User: The target is the TnsA endonuclease C-terminal domain-containing protein, from bacteria.

Target sequence: KKKLAEDWDKLKPKFRAAHRYAADKGWKFKIISETRLYDQYWENINFLKKFRRSHIDAVDQQLLLDTLQKLGQSTINQLPAHLFKDKTNVLKGIHQVWALVAKRMIACDLYCPLTAETVIWVNQNDAFVRNI

Starting minibinder: YELSEEERKYFAAMGNPTFELFVEFLEERKKRKKKGKDKETEKEEEEEEEMIKFLVPQFQFMFKNKQKRQARRAAAQ

Here is the predicted structure of the unmutated complex.
């Protein structure tokens, strides 16, 4: 993993050279789009790191996951609002949903900007959840 | 709060229900502190500070993401 980061630094000049060459062949849009997705992915991961160690109430966790499974999908802001009436509990629920995303129990598209309207679903790969 | 004026105006104009709840929570908290109402414990204040600590970066991150999207759209035109 540290080796990957070092390889990235070495790739910057090659990436710039490929970008110049690609501009003449219509590849400019593809290279720029991939760079933006990679940057967004890492920004989302860095954001989620803040929630990795957050406390999640065991009862709330089960309610959130069971409800999301029944719905199929929801959004960050809609799921807690569906379950909780109280303002503070809804806000705590939103914090806990992000923590569940960080713990990989809830899945979302990490290549899109994360917002309160981010679509979420229960992580469908049990092997990832259990192995981690 | 740590949200900037620009950030607050953006979310208010958007009508985001989660932001509305958060602002209401912050206003109620501010009123309690001004009136000197008793807090039950330092633990309750710590829990409120914890929630604010995680939710403010969430709104800041969402604002930053929205600005990036708008800039990309403008550049594409």
């Amino acid at each position: 993993k540290k080796k990957l980061a070092e390889d990235w630094d070495k790739l910057k000049p090659k990436f710039r050279a490929a970008h110049r060459y690609a501009a003449d062949k219509g590849w400019k849009f593809k290279i720029i789009s991939e760079t933006r997705l990679y940057d967004q992915y890492w920004e989302n991961i860095n954001f989620l790191k803040k929630f990795r160690r957050s406390h999640i109430d065991a009862v709330d966790q089960q309610l959130l996951l069971d409800t999301l499974q029944k719905l199929g999908q929801s959004t960050i802001n809609q799921l807690p609002a569906h379950l909780f009436k109280d303002k503070t509990n809804v806000l705590k629920g939103i914090h806990q949903v992000w923590a569940l995303v960080a713990k990989r129990m809830i899945a979302c598209d990490l290549y899109c900007p994360l917002t309160a309207e981010t679509v979420i679903w229960v992580n469908q790969n049990d092997a990832f959840v259990r192995n981690i | 709060y740590e949200l900037s004026e620009e950030e607050r105006k953006y979310f208010a104009a958007m009508g985001n229900p989660t932001f509305e709840l958060f602002v209401e929570f912050l206003e109620e908290r501010k009123k309690r502190k001004k009136k000197g109402k008793d807090k039950e414990t330092e633990k309750e204040e710590e829990e409120e500070e914890e929630m604010i600590k995680f939710l403010v970066p969430q709104f800041q991150f969402m604002f930053k993401n929205k600005q990036k999207r708008q800039a990309r759209r403008a550049a594409a035109q």

Expert: All structures and binding outcomes here are computational estimates, and none has been measured.

User: The first candidate combines F61H and R72H in the binder. F61 packs against target E43, N44, F47 and L114, while R72 lies against the like-charged target R36. Gain, loss or no change?

Expert: A predicted loss, with no reliable bound arrangement. A smaller, more polar ring at 61 may cover target F47 less well, and any relief of repulsion at 72 fails to rescue the pair. The starting design remains the incumbent.

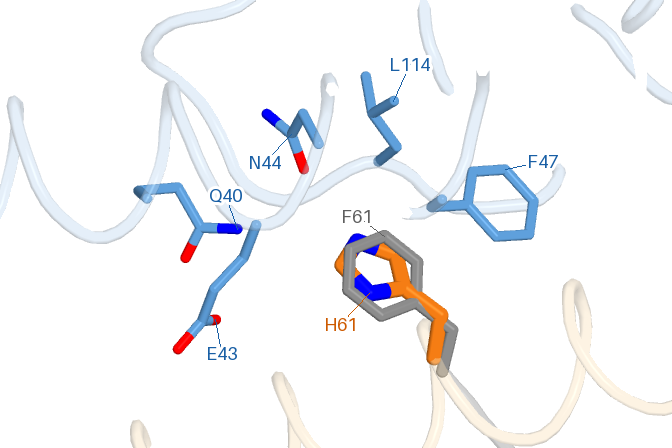
F61H overlaid on the earlier pose near target E43, N44, F47 and L114, with the old side chain gray, the new one orange and target residues blue. Dashes in these pictures mark polar contacts in a single prediction; only those that persist from model to model count as bonds in the text.

User: L55 rests on target L91, and M62 on target T115 and A116. How do L55I and M62W look for binding?

Expert: Poor; predicted binding deteriorates, and the model cannot place the binder with confidence. Tryptophan may be too bulky beside that target loop, or isoleucine's branching may fit badly against L91.

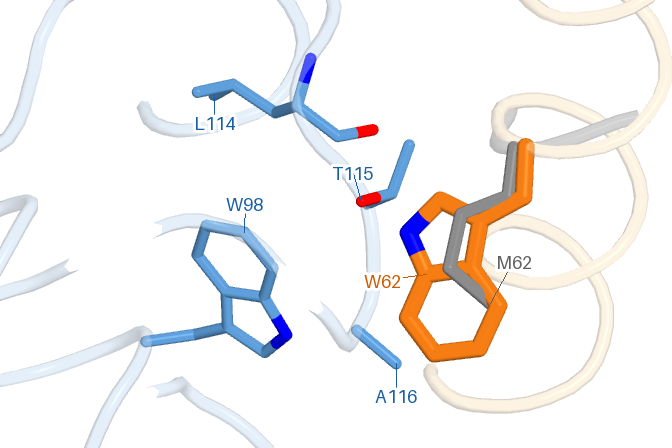
M62W overlaid on the earlier pose, with target W98, T115 and A116.

User: Is the L21V and N65K candidate worth pursuing? L21 contacts target K87, V90 and L91. N65 touches target P113 and hydrogen-bonds to Q40 and the L114 backbone.

Expert: Not for binding; the prediction is about unchanged, so the incumbent stays. The binder adopts a different pose, in which V21 keeps target K87 and L91 but misses V90, and K65 finds no lasting partner. Given that shift, the tie does not show that either mutation suits the original pose.

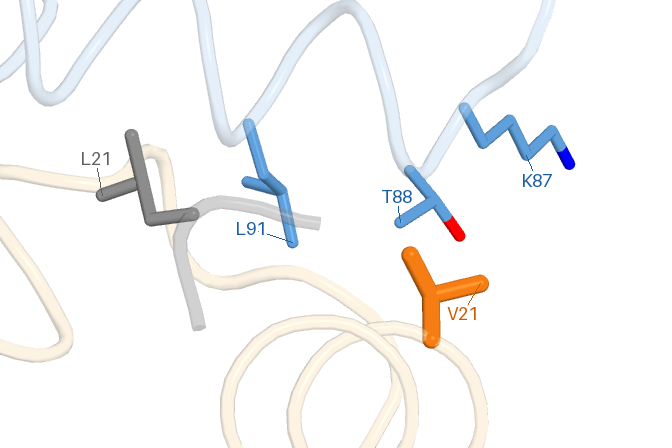
L21V with the old binder laid onto the new pose, beside target K87, T88 and L91.

User: M14, in the binder's first helix, only grazes target E117. Does M14R cost us anything?

Expert: Yes, binding is predicted to weaken, and the pose becomes uncertain. Arginine might seem a natural partner for glutamate, and the contacts do not explain the loss. Methionine may help support the binder's own fold.

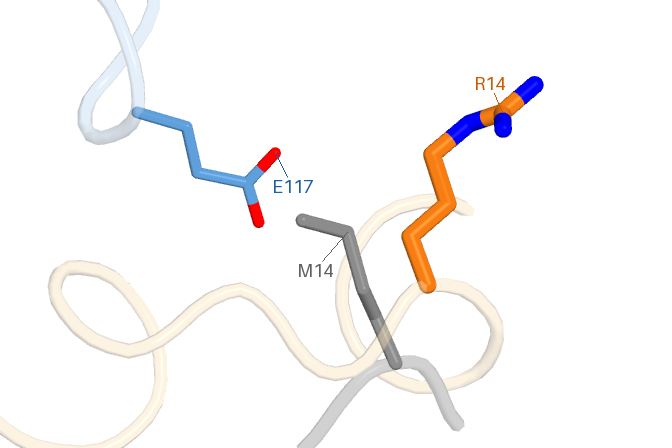
M14R beside target E117.

User: Could F61Y with K68Q boost affinity? F61 lies against target F47 and its neighbors, and K68 forms a salt bridge with target E43.

Expert: No, the pair likely reduces binding, with no dependable pose predicted. Neutral glutamine cannot preserve the salt bridge, which is a plausible cost. Tyrosine retains the aromatic ring, and its own effect cannot be separated here.

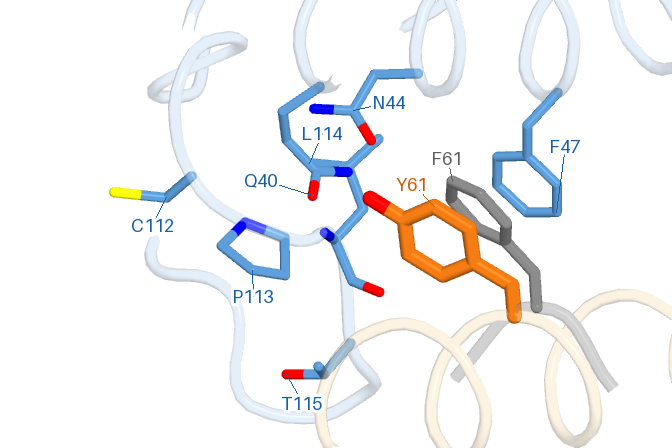
F61Y overlaid on the earlier pose, with target Q40, N44, F47 and L114.

User: Now N65H alone, replacing the asparagine that hydrogen-bonds to target Q40 and the L114 backbone. Gain, loss or no change?

Expert: A loss in the prediction, with no settled docking. Histidine can form hydrogen bonds too, but its larger ring may not fit where the compact amide sits beside target P113.

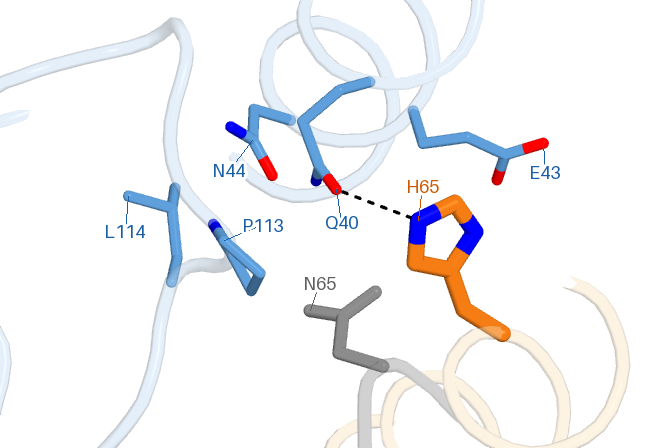
N65H among target Q40, P113 and L114.

User: How do M51F and F54K look? Binder M51 touches target L91, and binder F54 packs against target K50, F51 and H95.

Expert: Poor; modelled binding deteriorates, and no convincing complex emerges. Lysine would bring positive charge close to target K50, while a rigid ring at 51 could crowd target L91. Either could be responsible.

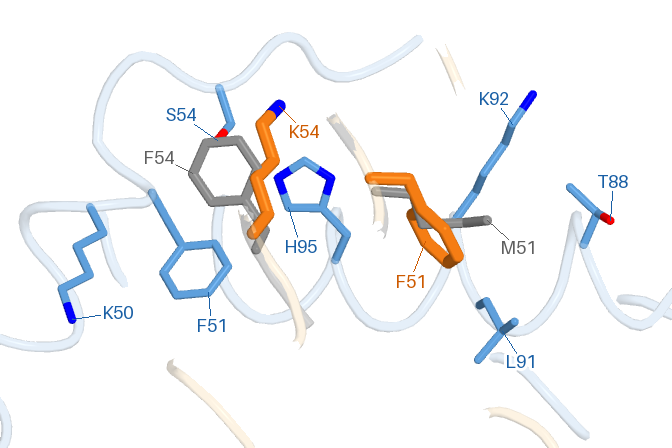
M51F and F54K overlaid on the earlier pose, with target K50, F51, L91 and H95.

User: Is F61H worth pursuing by itself, changing only the ring that meets target E43, N44, F47 and L114?

Expert: No, it is predicted to bind worse, again without a trustworthy pose. F61H is therefore enough to do harm without R72H. The patch around target F47 seems to prefer a larger, less polar ring than histidine's.

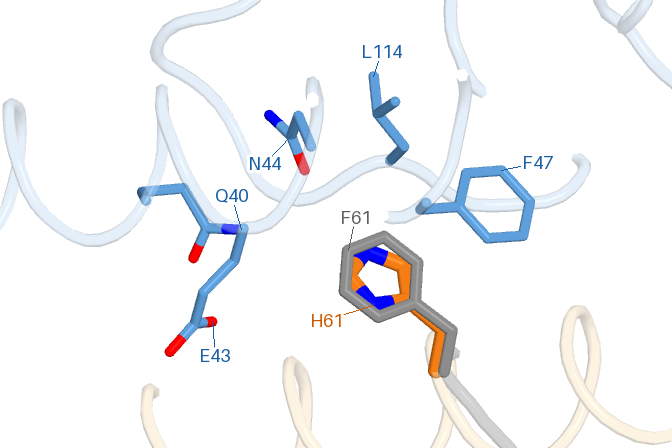
F61H overlaid on the earlier pose, with target E43, N44, F47 and L114.

User: N16, in a binder loop, brushes target A116 and E117. F22, in the second helix, packs on target L91. Do N16P and F22P cost us anything?

Expert: Yes, predicted binding drops, and the binder's placement is unclear. Proline lacks the backbone NH that a helix needs, so F22P probably distorts the helix as well as removing a hydrophobic contact. N16P may also constrain the loop.

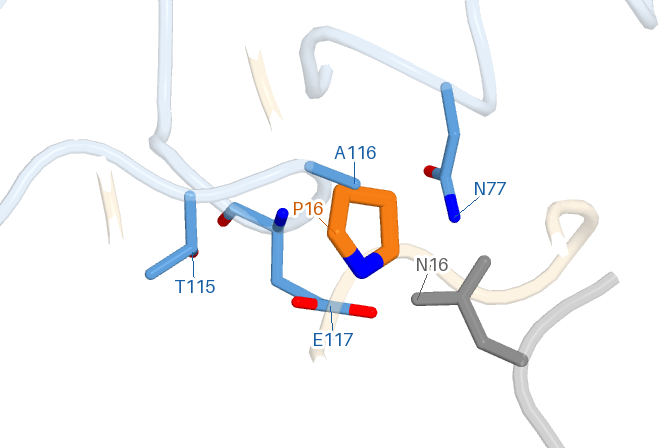
N16P overlaid on the earlier pose, near target T115, A116 and E117.

User: Could F61K with K64T boost affinity? F61 covers target F47, whereas K64 hardly reaches target E43.

Expert: No, they likely reduce binding, and the model finds no firm pose. Although target E43 is nearby, a flexible, charged lysine is probably a poor substitute for an aromatic face. K64T's share is unknown.

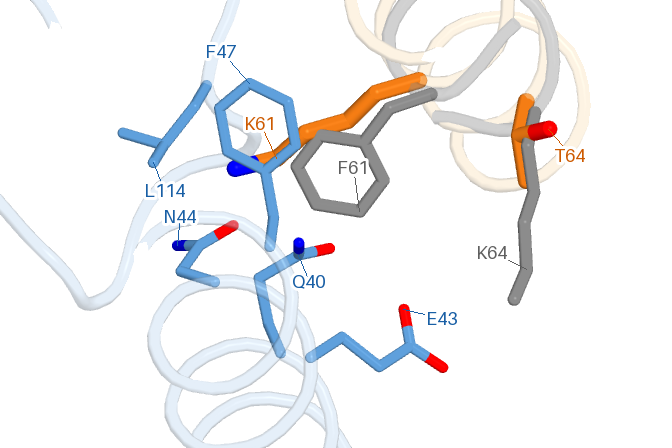
F61K and K64T overlaid on the earlier pose, with target E43, N44 and F47.

User: Q58 packs against target F47 and W98 and hydrogen-bonds to W98. F61 shares the F47 contact. Gain, loss or no change from Q58L with F61V?

Expert: A computed loss, with the docking unresolved. Valine probably falls short of the surface that phenylalanine covers, and branched leucine may fit awkwardly between the target's rings.

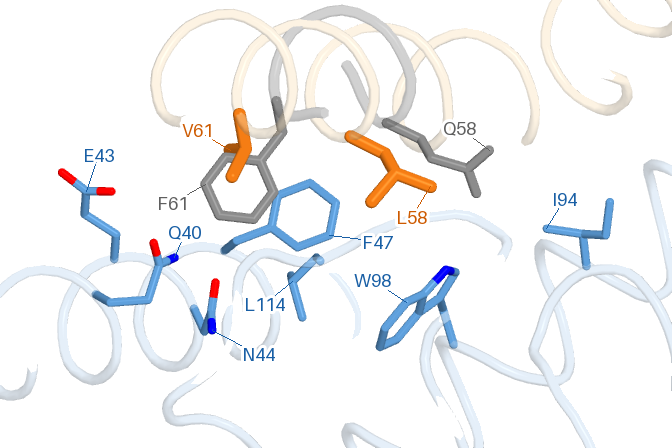
Q58L and F61V with target F47, I94, W98 and L114.

User: How do N65M and K68H look? N65 hydrogen-bonds to target Q40 and the L114 backbone, and K68 pairs with target E43.

Expert: Poor; expected binding deteriorates, with no credible pose. Methionine cannot reproduce the amide's hydrogen bonds, and histidine is shorter than lysine and mostly uncharged. The pair plausibly weakens neighboring polar anchors at once.

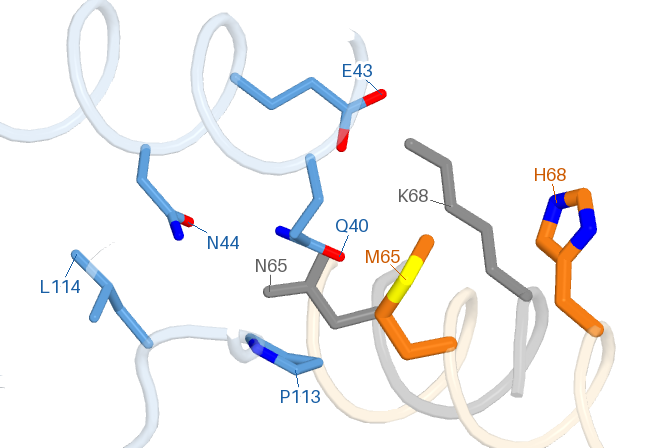
N65M and K68H near target Q40, E43, P113 and L114.

User: Is Q58A worth pursuing? It trims the glutamine that touches target F47 and hydrogen-bonds to target W98.

Expert: Yes, it is predicted to bind far better and becomes the incumbent. A58 keeps the contact with target F47 but gives up W98. Elsewhere, binder F25 gains target K87 and T88, and binder L55 gains target H95, while binder F61 loses target L114. The small, helix-friendly alanine probably lets the binder settle more snugly, outweighing the lost hydrogen bond.

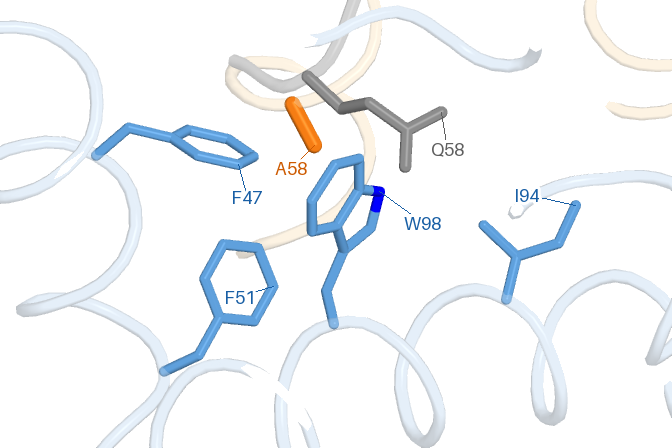
Q58A with target F47, F51, I94 and W98.

User: On this Q58A background, F22 packs on target L91, and F61 on target E43 and F47. Do F22Y and F61L cost us anything?

Expert: Yes, predicted binding falls sharply, and the pose is no longer reliable. Leucine keeps hydrophobicity at 61 but loses the flat ring, while tyrosine may push a hydroxyl into the nonpolar packing around target L91. Their effects are not separated.

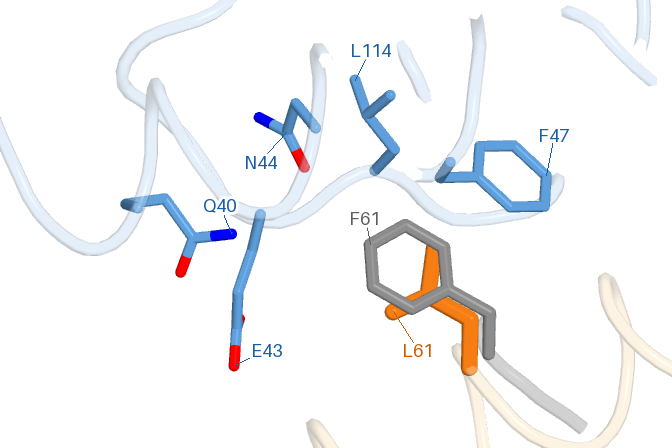
F61L with target E43, N44 and F47.

User: Could E50Q with L55Q boost affinity? Binder E50 just skims target H95, and binder L55 packs against target L91 and H95.

Expert: No, they likely reduce binding greatly, leaving no well-defined complex in the model. L55Q is the stronger suspect, because it puts a polar amide into a hydrophobic contact, though E50Q may contribute.

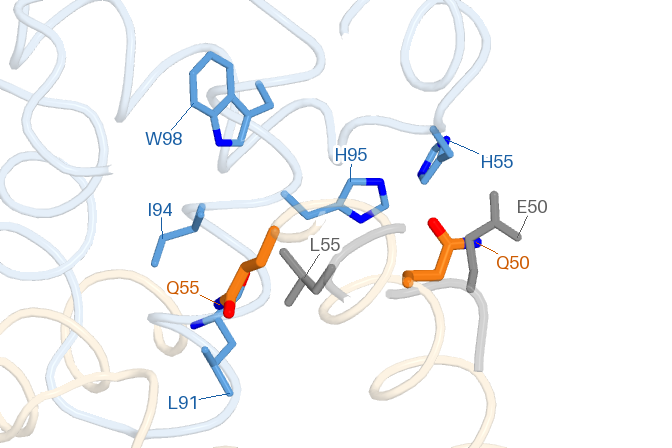
L55Q and E50Q overlaid on the earlier pose, with target H55, L91 and H95.

User: Gain, loss or no change from F61Y with M62E? F61 meets target E43 and F47, and M62 now touches target W98, T115 and A116.

Expert: A large predicted gain, and both mutations join Q58A in the incumbent. Y61 preserves the packing and adds hydrogen bonds to target Q40 and N44 and to the backbone of E43 and N44. E62 retains only target T115.

Binder E47 gains a salt bridge with target K92, and binder T18 shifts from target I94 to A116. Binder N16 and N65 lose their hydrogen bonds to target E117 and the L114 backbone, respectively.

Tyrosine seems suited to a site where an aromatic patch borders polar groups, but it cannot take sole credit. Its earlier loss alongside K68Q suggests that the surrounding residues matter.

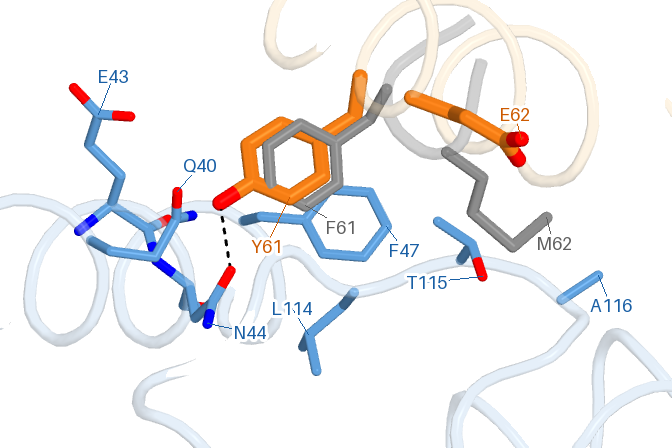
F61Y and M62E with target Q40, E43, N44, F47 and T115.

User: How do F22K and E50Y look? F22 still rests on target L91, while binder E50 lightly touches target S54 and H95.

Expert: Poor; modelled binding deteriorates severely, and no secure pose remains. Lysine probably puts an unwelcome charge against target L91, on a helix already rich in lysines. Tyrosine's bulk at 50 could also interfere.

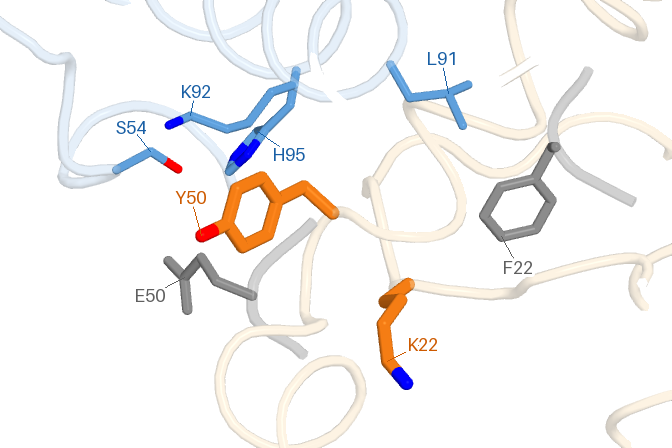
F22K and E50Y overlaid on the earlier pose, with target S54, L91, K92 and H95.

User: Is the E27R and F54G candidate worth pursuing? E27 has no persistent target contact, while binder F54 packs against target K50, F51 and H95.

Expert: Yes, it is predicted to bind better, and both mutations enter the incumbent. R27 also stays clear of the target, and G54 only grazes target F51 and H95. Binder E50 now hydrogen-bonds to the target H55 backbone, and binder M51 reaches target H95. In exchange, binder T18 loses target A116, L21 loses target V90, and E28 loses its salt bridge with target K87.

Removing the ring may let this stretch of helix approach more closely, although an indirect effect of R27 is possible.

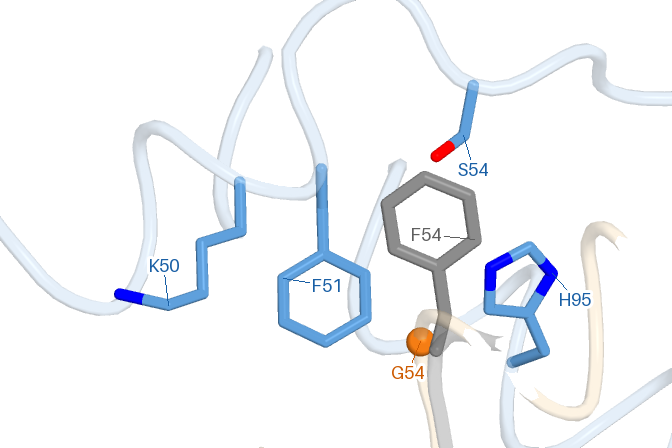
F54G with target K50, F51, S54 and H95.

User: L21 now packs on target K87 and L91, and N65 on target P113. Do L21M and N65Q cost us anything?

Expert: Yes, a great deal of predicted binding is lost, along with confidence in the pose. Both substitutions are chemically mild, but their longer, more flexible side chains may disturb a close fit. The contacts do not reveal which matters more.

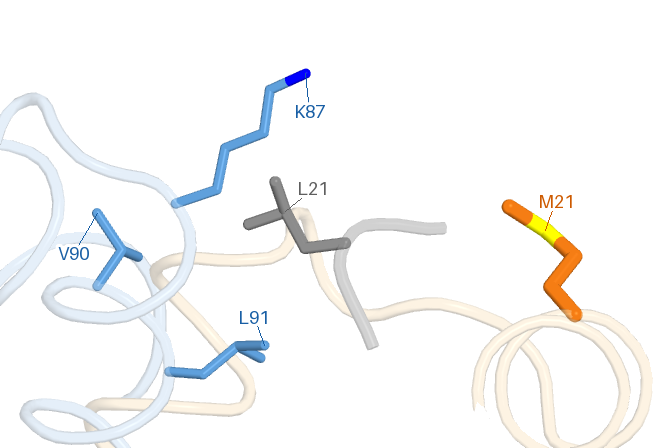
L21M overlaid on the earlier pose, with target K87, V90 and L91.

User: Which design is best overall?

Expert: The incumbent carrying E27R, F54G, Q58A, F61Y and M62E. It has a confidently modelled interface and is predicted to bind far better than the start.

Final sequence: YELSEEERKYFAAMGNPTFELFVEFLRERKKRKKKGKDKETEKEEEEEEEMIKGLVPAFQYEFKNKQKRQARRAAAQ

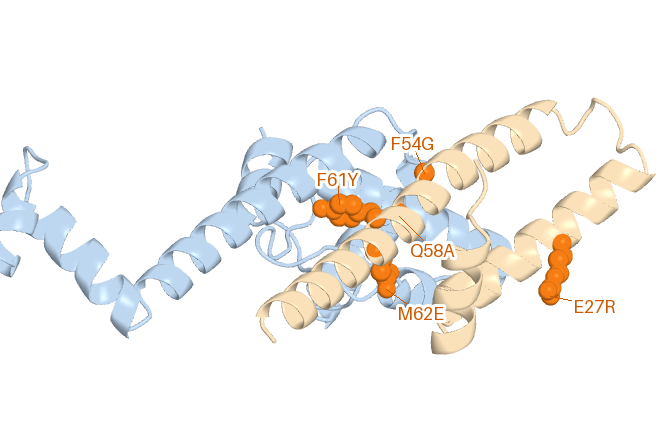
The final complex, with the target pale blue, the binder pale orange and side chains that differ from the start as orange spheres.

User: What does this target want from a binder?

Expert: The predictions favor hydrophobic side chains at binder positions 21, 22, 25, 51 and 55, gathered around target L91. Nearby, binder E24 pairs with target K87, and binder E50 hydrogen-bonds to the target H55 backbone.

Along the binder's third helix, they favor small residues at 54 and 58, with the clearest evidence for alanine at 58. Position 61 appears to need a six-membered aromatic ring against target F47, and tyrosine, accompanied by E62, also reaches target Q40 and N44. Compact N65 beside target P113 and positive K68 opposite target E43 look worth keeping.

The predictions discourage histidine or nonaromatic residues at 61, proline or polar groups in the cluster around target L91, arginine at 14, and extra bulk at 62 or 65. Most of those warnings come from paired mutations, so they are less certain than the losses predicted for F61H, M14R and N65H alone.